Tuning a nanobody against an LprI-domain protein

The target is a lysozyme inhibitor LprI N-terminal domain-containing protein from Enterobacteriaceae, possibly represented here by a single domain. The site is a helical surface where methionine and phenylalanine side chains lie among charged ones. The binder is a nanobody of 120 residues. All structures and binding outcomes here are computed, and none comes from a measurement.

Target sequence: MKKWLFCLVGVIFSCSVLAQTEEQAQKELKRYQDMKPLAEQMLRESGKLYYAMPEAASQYQQGNIEEWKNIKKGLKQLDEQASKLGDDPLDPVYGSCIKMKNQLQDYWSNVIRDDRQFLERSRNQFKEYRMDCFDSFVFGKEQIESRKGLVILDLTK

Starting nanobody: QVQLQESGGGLVQPGGSLRLSCAASGSTDMILPMGWYRQAPGKQREQVATITHSGTAFYADSVKGRFTISRDNAKNTVYLQMNSLKPEDTAVYYCNARYFYGDVFSANSWGQGTQVTVSS

Predicted starting complex, target first:
Amino acid sequence: MKKWLFCLVGVIFSCSVLAQTEEQAQKELKRYQDMKPLAEQMLRESGKLYYAMPEAASQYQQGNIEEWKNIKKGLKQLDEQASKLGDDPLDPVYGSCIKMKNQLQDYWSNVIRDDRQFLERSRNQFKEYRMDCFDSFVFGKEQIESRKGLVILDLTK
Amino acid sequence: QVQLQESGGGLVQPGGSLRLSCAASGSTDMILPMGWYRQAPGKQREQVATITHSGTAFYADSVKGRFTISRDNAKNTVYLQMNSLKPEDTAVYYCNARYFYGDVFSANSWGQGTQVTVSS
């Protein structure tokens, strides 16, 4: 409705920009909905892996590699899920989910190396990005719709 | 498990203000989005305002410019400042929080609700 009235008053370039902005927002909404189950899987698996990692490393040092193998397999699966999301930590919708995966891998490396200098940092960054990923999973529609409105208003001002 | 304690509801005249509070307590490793919902008699529960972990706020169109949601992560508390109250804002207001509990993906807690009544 508003786009039609604006296009009838404005120049062709203004109408074309508004149409492209709307098309971009609809593409983002479709991607958000299509990828939402995958983001949920990543949130669930990352939590399971994170809480299992300290014991898995302890068991490995005692000669039991079974849990270490399970962590390695889980991280590979998480990497494959990130690939399906596009594996782009700058993605405006799911980028935090990619950062979450990257920090979990860093945390695992620091756990198995007993690298105390980087252990706490990677743990805290994983927790922060996991919360950001969850926010995008829950509120991604609202985030996309807000950007659509702001972009349209900015172009007309 | 996370428990939510709501406060601040009451009776107010049109144009008045109220400030709702919701404190989260219990065991949790990570604090997630919190929000306010409301349900008027005979109507479905509707979202009023939500706020992300990082502080980004979203509002229902009917309350934009009049209500402000905020949070204090150190206290695990969310607030709703309600200004310019109208009779149609009369409802039971419910706090909601999502959280991780151990390795559990996500849990969802609701407060018991606090009544807000706007009438002459």

Numbering runs sequentially along each chain and follows no antibody scheme. Each trial mutates the working design, the best nanobody so far, and is compared with it.

Trial 1 makes L32V+F58N. Leu32 in CDR1 rests on the target's Met131 and Phe134, and Phe58 in CDR2 on its Phe139 and Glu142. Predicted affinity decreases. The variant has no reliable pose, but both replacements are smaller and may cover less hydrophobic surface.

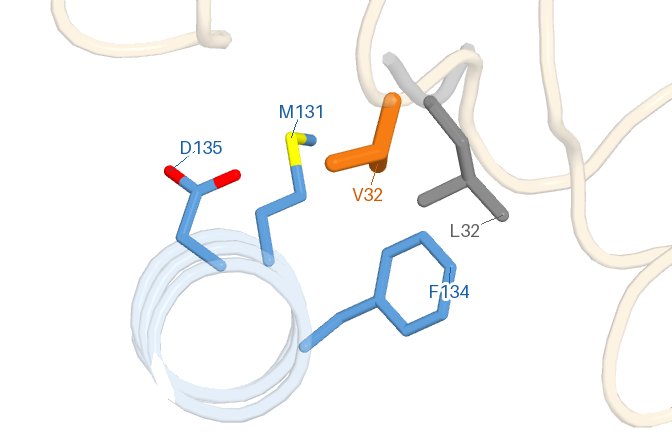
L32V, with the old side chain in gray, the new one in orange, and target Met131, Phe134 and Asp135 in blue. Only one of the repeated predictions is pictured each time, with dashes for its possible hydrogen bonds; the text counts only contacts that most of the models share.

Trial 2, F105P, replaces a CDR3 ring lying against target Glu40, Leu43, Arg44, Phe134 and Phe137. Again, predicted affinity decreases. No dependable model of the complex emerges. Proline may fill this space poorly or distort the loop.

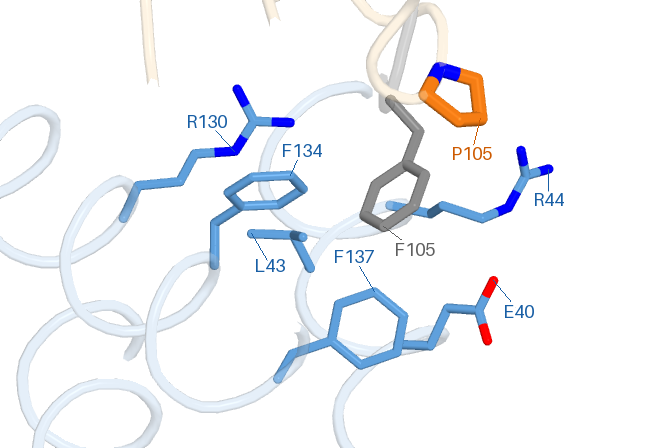
F105P among target Glu40, Leu43, Arg44, Phe134 and Phe137.

Trial 3 tries T52Y+S54T in CDR2, where Thr52 contacts target Asp135 and Phe139 and Ser54 grazes Asp135. The result is a decrease in predicted affinity. The new contacts are uncertain, though tyrosine could be too bulky at position 52.

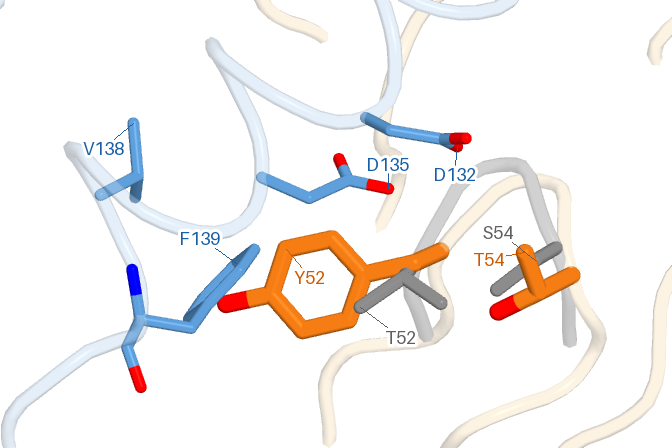
T52Y+S54T laid onto the earlier pose, near target Asp132, Asp135, Val138 and Phe139.

Trial 4 combines P33L+T52I. Pro33 in CDR1 sits against the target's Phe134 and Phe139, sharing the latter with Thr52. Predicted affinity decreases, so the starting sequence remains the working design. With no trustworthy pose, the cause is unclear.

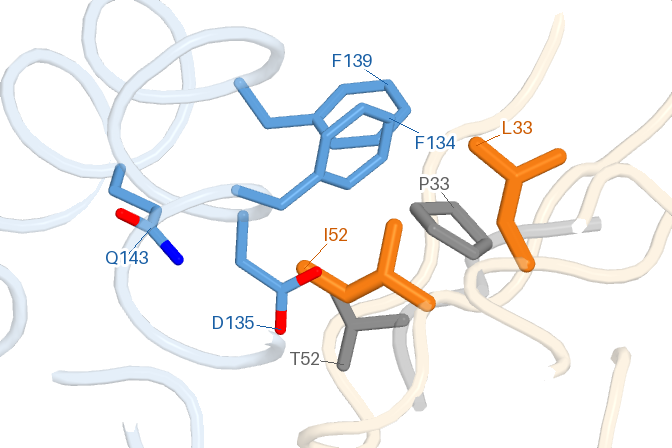
P33L+T52I beside target Phe134, Asp135 and Phe139.

Trial 5, P33Y+S54R, replaces that same proline and the serine at the edge of target Asp135. Predicted affinity increases, and both mutations are kept. Tyr33 retains the two phenylalanine contacts and hydrogen-bonds to Asp135, while Arg54 forms salt bridges with target Glu128 and Asp132. The pose shifts: binder Asp29 pairs with target Lys127, and binder Thr50 and Thr52 leave Phe139. Better matching of the acidic surface probably helps, though neither mutation can be credited alone.

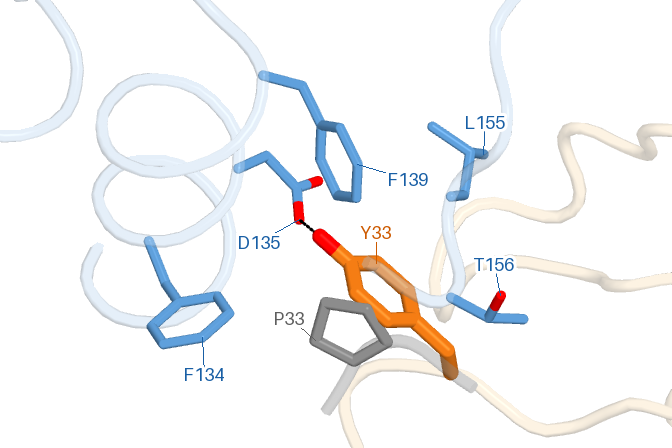
P33Y with target Phe134, Asp135 and Phe139.

Trial 6 makes T50Y+F100Y. Thr50 in CDR2 now touches target Leu155, and Phe100 in CDR3 lies on target Arg130, Met131 and Phe134. A large decrease in predicted affinity follows. The binder cannot be placed reliably. Crowding at 50 or a poorly accommodated hydroxyl at 100 could be responsible.

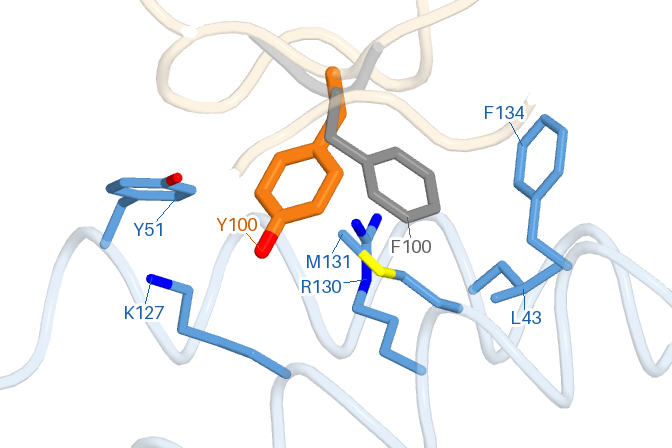
F100Y near target Arg130, Met131 and Phe134.

Trial 7, T50R+S106E, changes the same threonine along with CDR3's Ser106, which touches target Phe134. Predicted affinity decreases. The pose is unresolved, but long, charged side chains plausibly suit these nonpolar neighbors poorly.

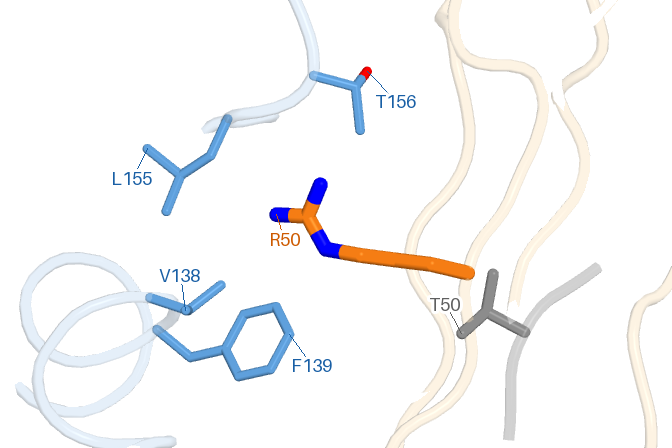
T50R near target Val138, Phe139, Leu155 and Thr156.

Trial 8 tests A57T, at a CDR2 position with no consistent target contact. Predicted affinity is essentially unchanged, and alanine stays. Thr57 finds no steady partner either, which may explain the result, although binder Thr52 and Phe58 regain contact with target Phe139.

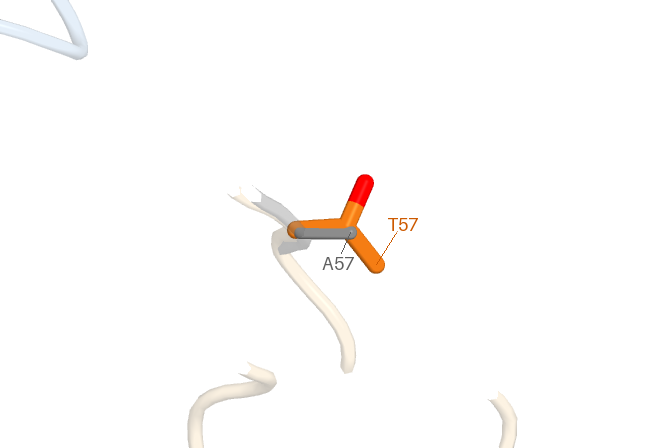
A57T, with the old binder laid onto the new pose and no target residue close enough to draw.

Trial 9 introduces R54Y+R98Y. Arg54 bridges to target Glu128 and Asp132, whereas Arg98 in CDR3 only brushes target Phe134. Predicted affinity decreases sharply. There is no credible pose to inspect. Tyrosine cannot form those salt bridges, a likely cost, but the change at 98 may also matter.

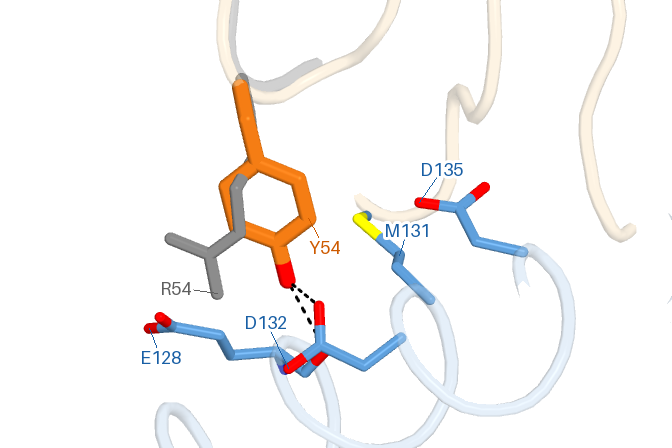
R54Y facing target Glu128, Met131, Asp132 and Asp135.

Trial 10 makes F105L, at the ring that spans target Glu40, Leu43, Arg44, Phe134 and Phe137. Predicted affinity increases greatly, and leucine joins the working design. Leu105 keeps Leu43, Arg44 and Phe134. Elsewhere, binder Asp29 hydrogen-bonds to target Tyr51, and binder Arg98 to the backbone of target Leu155. Leucine touches less than phenylalanine did, so the gain may come from a better fit that lets nearby residues settle, without proline's backbone constraint.

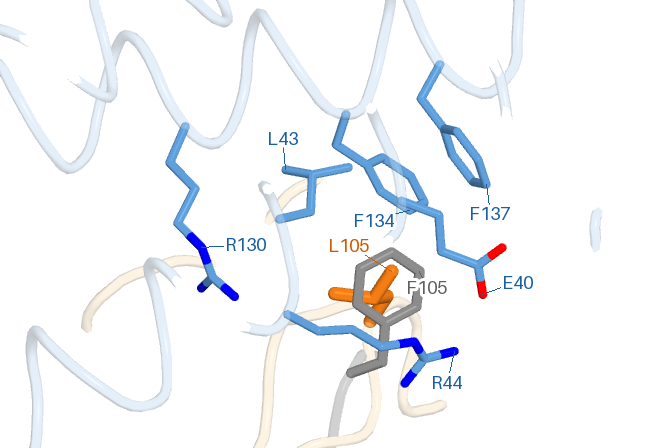
F105L surrounded by target Glu40, Leu43, Arg44, Phe134 and Phe137.

Trial 11 pairs L32I+F58Y. Leu32 still lies on target Met131 and Phe134, while Phe58 now rests on target Val151 and Ile152. The pair increases predicted affinity and is carried forward. In a shifted pose, Ile32 keeps leucine's partners and Tyr58 meets target Phe139 and Glu142. Binder Tyr33, Thr50 and Thr52 gain contacts with target Val138, Phe139 and Asp135, respectively, while CDR1 loosens its hold around target Tyr51. Fuller packing around Phe139 may outweigh that loss.

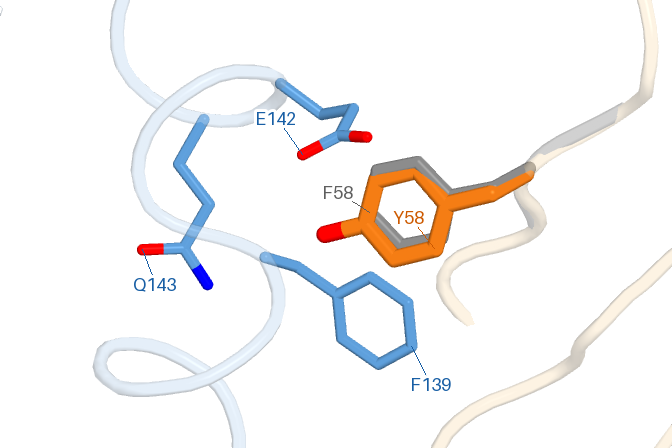
F58Y, with the old binder laid onto the new pose, beside target Phe139, Glu142 and Gln143.

Trial 12 applies I32V+R54H. Ile32 contacts target Met131 and Phe134, and Arg54 has a salt bridge to target Asp132. The decrease in predicted affinity is large. Val32 touches the same residues, but His54 offers Asp132 a hydrogen bond in place of the salt bridge. Because histidine is mostly neutral, lost charge pairing is a likely cause, perhaps compounded by valine's smaller size.

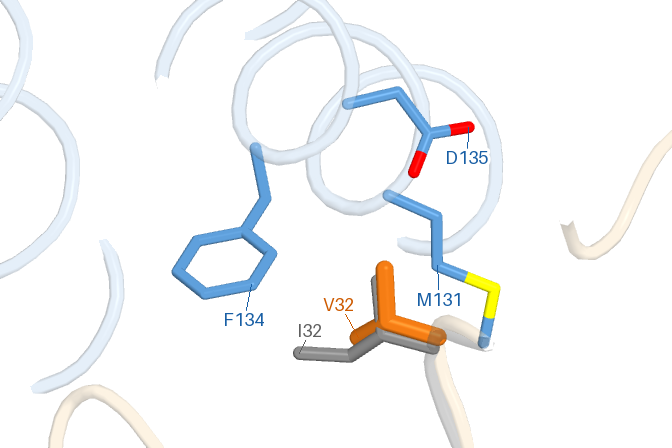
I32V next to target Met131, Phe134 and Asp135.

Trial 13, I32L+T52V, returns position 32 to leucine and replaces the threonine lying on target Asp135 and Phe139. Predicted affinity decreases steeply. Leu32 still reaches Met131 and Phe134, but Val52 has no stable contact. The pose moves, with CDR1 gaining contacts around target Tyr51 as binder Thr50 and Tyr58 lose Phe139. This roughly reverses trial 11 and again suggests that covering Phe139 matters.

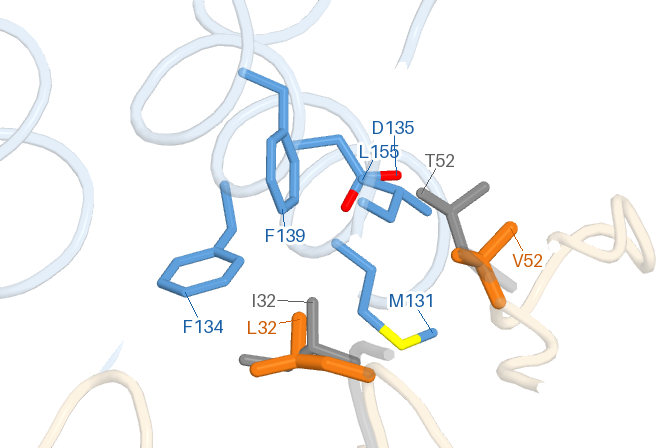
I32L+T52V with target Met131, Phe134, Asp135 and Phe139.

Trial 14 makes F100Y+L105A. Phe100 covers target Arg130, Met131 and Phe134, and Leu105 contacts target Leu43, Arg44 and Phe134. Here too, predicted affinity decreases greatly. Tyr100 loses Met131, and Ala105 makes no lasting contact, probably because it is too short. New contacts from binder Asp103 and Val104 apparently cannot compensate.

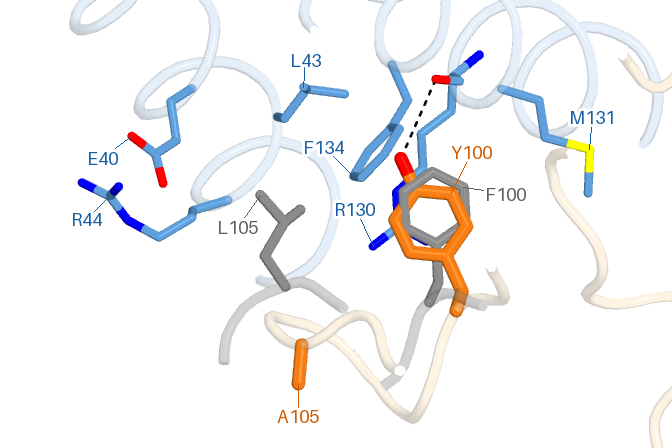
F100Y+L105A among target Leu43, Arg44, Arg130, Met131 and Phe134.

Trial 15 tries M30N+T52I. Met30 in CDR1 skims target Tyr51, and Thr52 sits on target Asp135 and Phe139. Predicted affinity increases, making this the working design. Asn30 lightly touches target Tyr51 and Met131, Ile52 keeps both of threonine's partners, and binder His53 gains a backbone hydrogen bond to Asp135. Isoleucine may fill the space better than valine without tyrosine's bulk, though Asn30 could contribute. T52I also appeared in the decrease of trial 4, so its partner mutation or the surrounding sequence seems to matter.

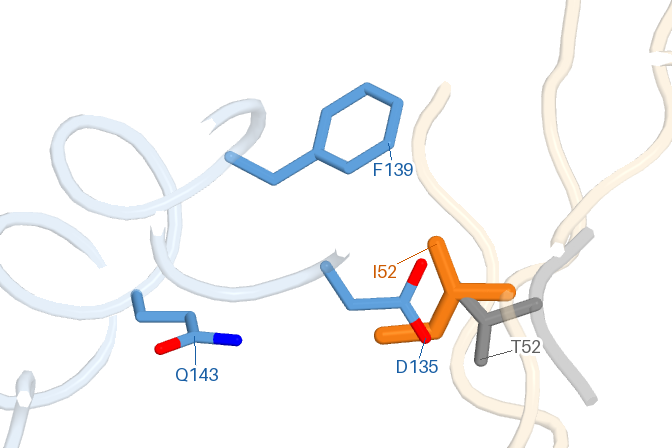
T52I against target Asp135, Phe139 and Gln143.

Trial 16, Y58D+F100L, exchanges two aromatic residues: Tyr58 on target Phe139 and Glu142, and Phe100 on target Arg130, Met131 and Phe134. Predicted affinity decreases by a wide margin, and neither mutation is kept. No convincing pose is found. Aspartate may be repelled by Glu142, and losing both rings probably weakens packing.

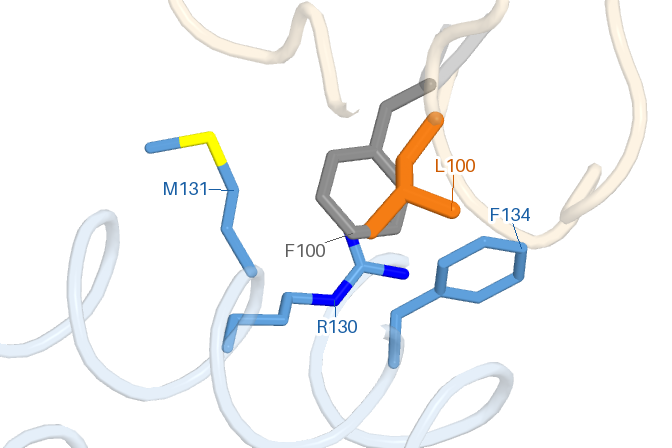
F100L beside target Arg130, Met131 and Phe134.

The best design is that of trial 15, which carries M30N+L32I+P33Y+T52I+S54R+F58Y+F105L. Its predicted affinity is far higher than at the start, and its interface is modelled with confidence.

Final nanobody: QVQLQESGGGLVQPGGSLRLSCAASGSTDNIIYMGWYRQAPGKQREQVATIIHRGTAYYADSVKGRFTISRDNAKNTVYLQMNSLKPEDTAVYYCNARYFYGDVLSANSWGQGTQVTVSS

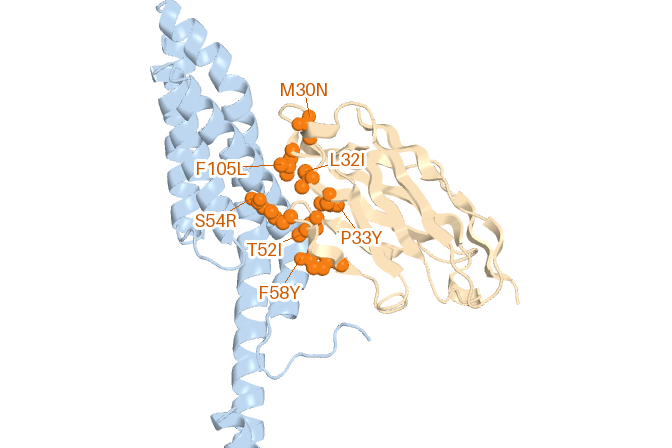
The final complex, with the target in pale blue, the binder in pale orange and the side chains that differ from the start as orange spheres.

For this target, the predictions favor a binder that covers Met131, Phe134 and Phe139 with well-fitted hydrophobic side chains. Binder Ile32 and Phe100 share the first two, Tyr33 spans both phenylalanines, and Thr50, Ile52 and Tyr58 gather around Phe139. At binder position 105, which faces target Leu43, Arg44 and Phe134, leucine is preferred to phenylalanine, the only gain traced to a single mutation. Along the acidic edge, the models favor a positive Arg54 paired with target Glu128 and Asp132, and His53 hydrogen-bonding to Glu128 and Asp135.

The predictions argue against proline at binder position 105. With less certainty, since these mutations came in pairs, they also disfavor alanine at 105, valine at 32, bulky residues at 50, tyrosine or valine at 52, small polar residues at 58, glutamate at 106, and giving up Arg54 or Phe100.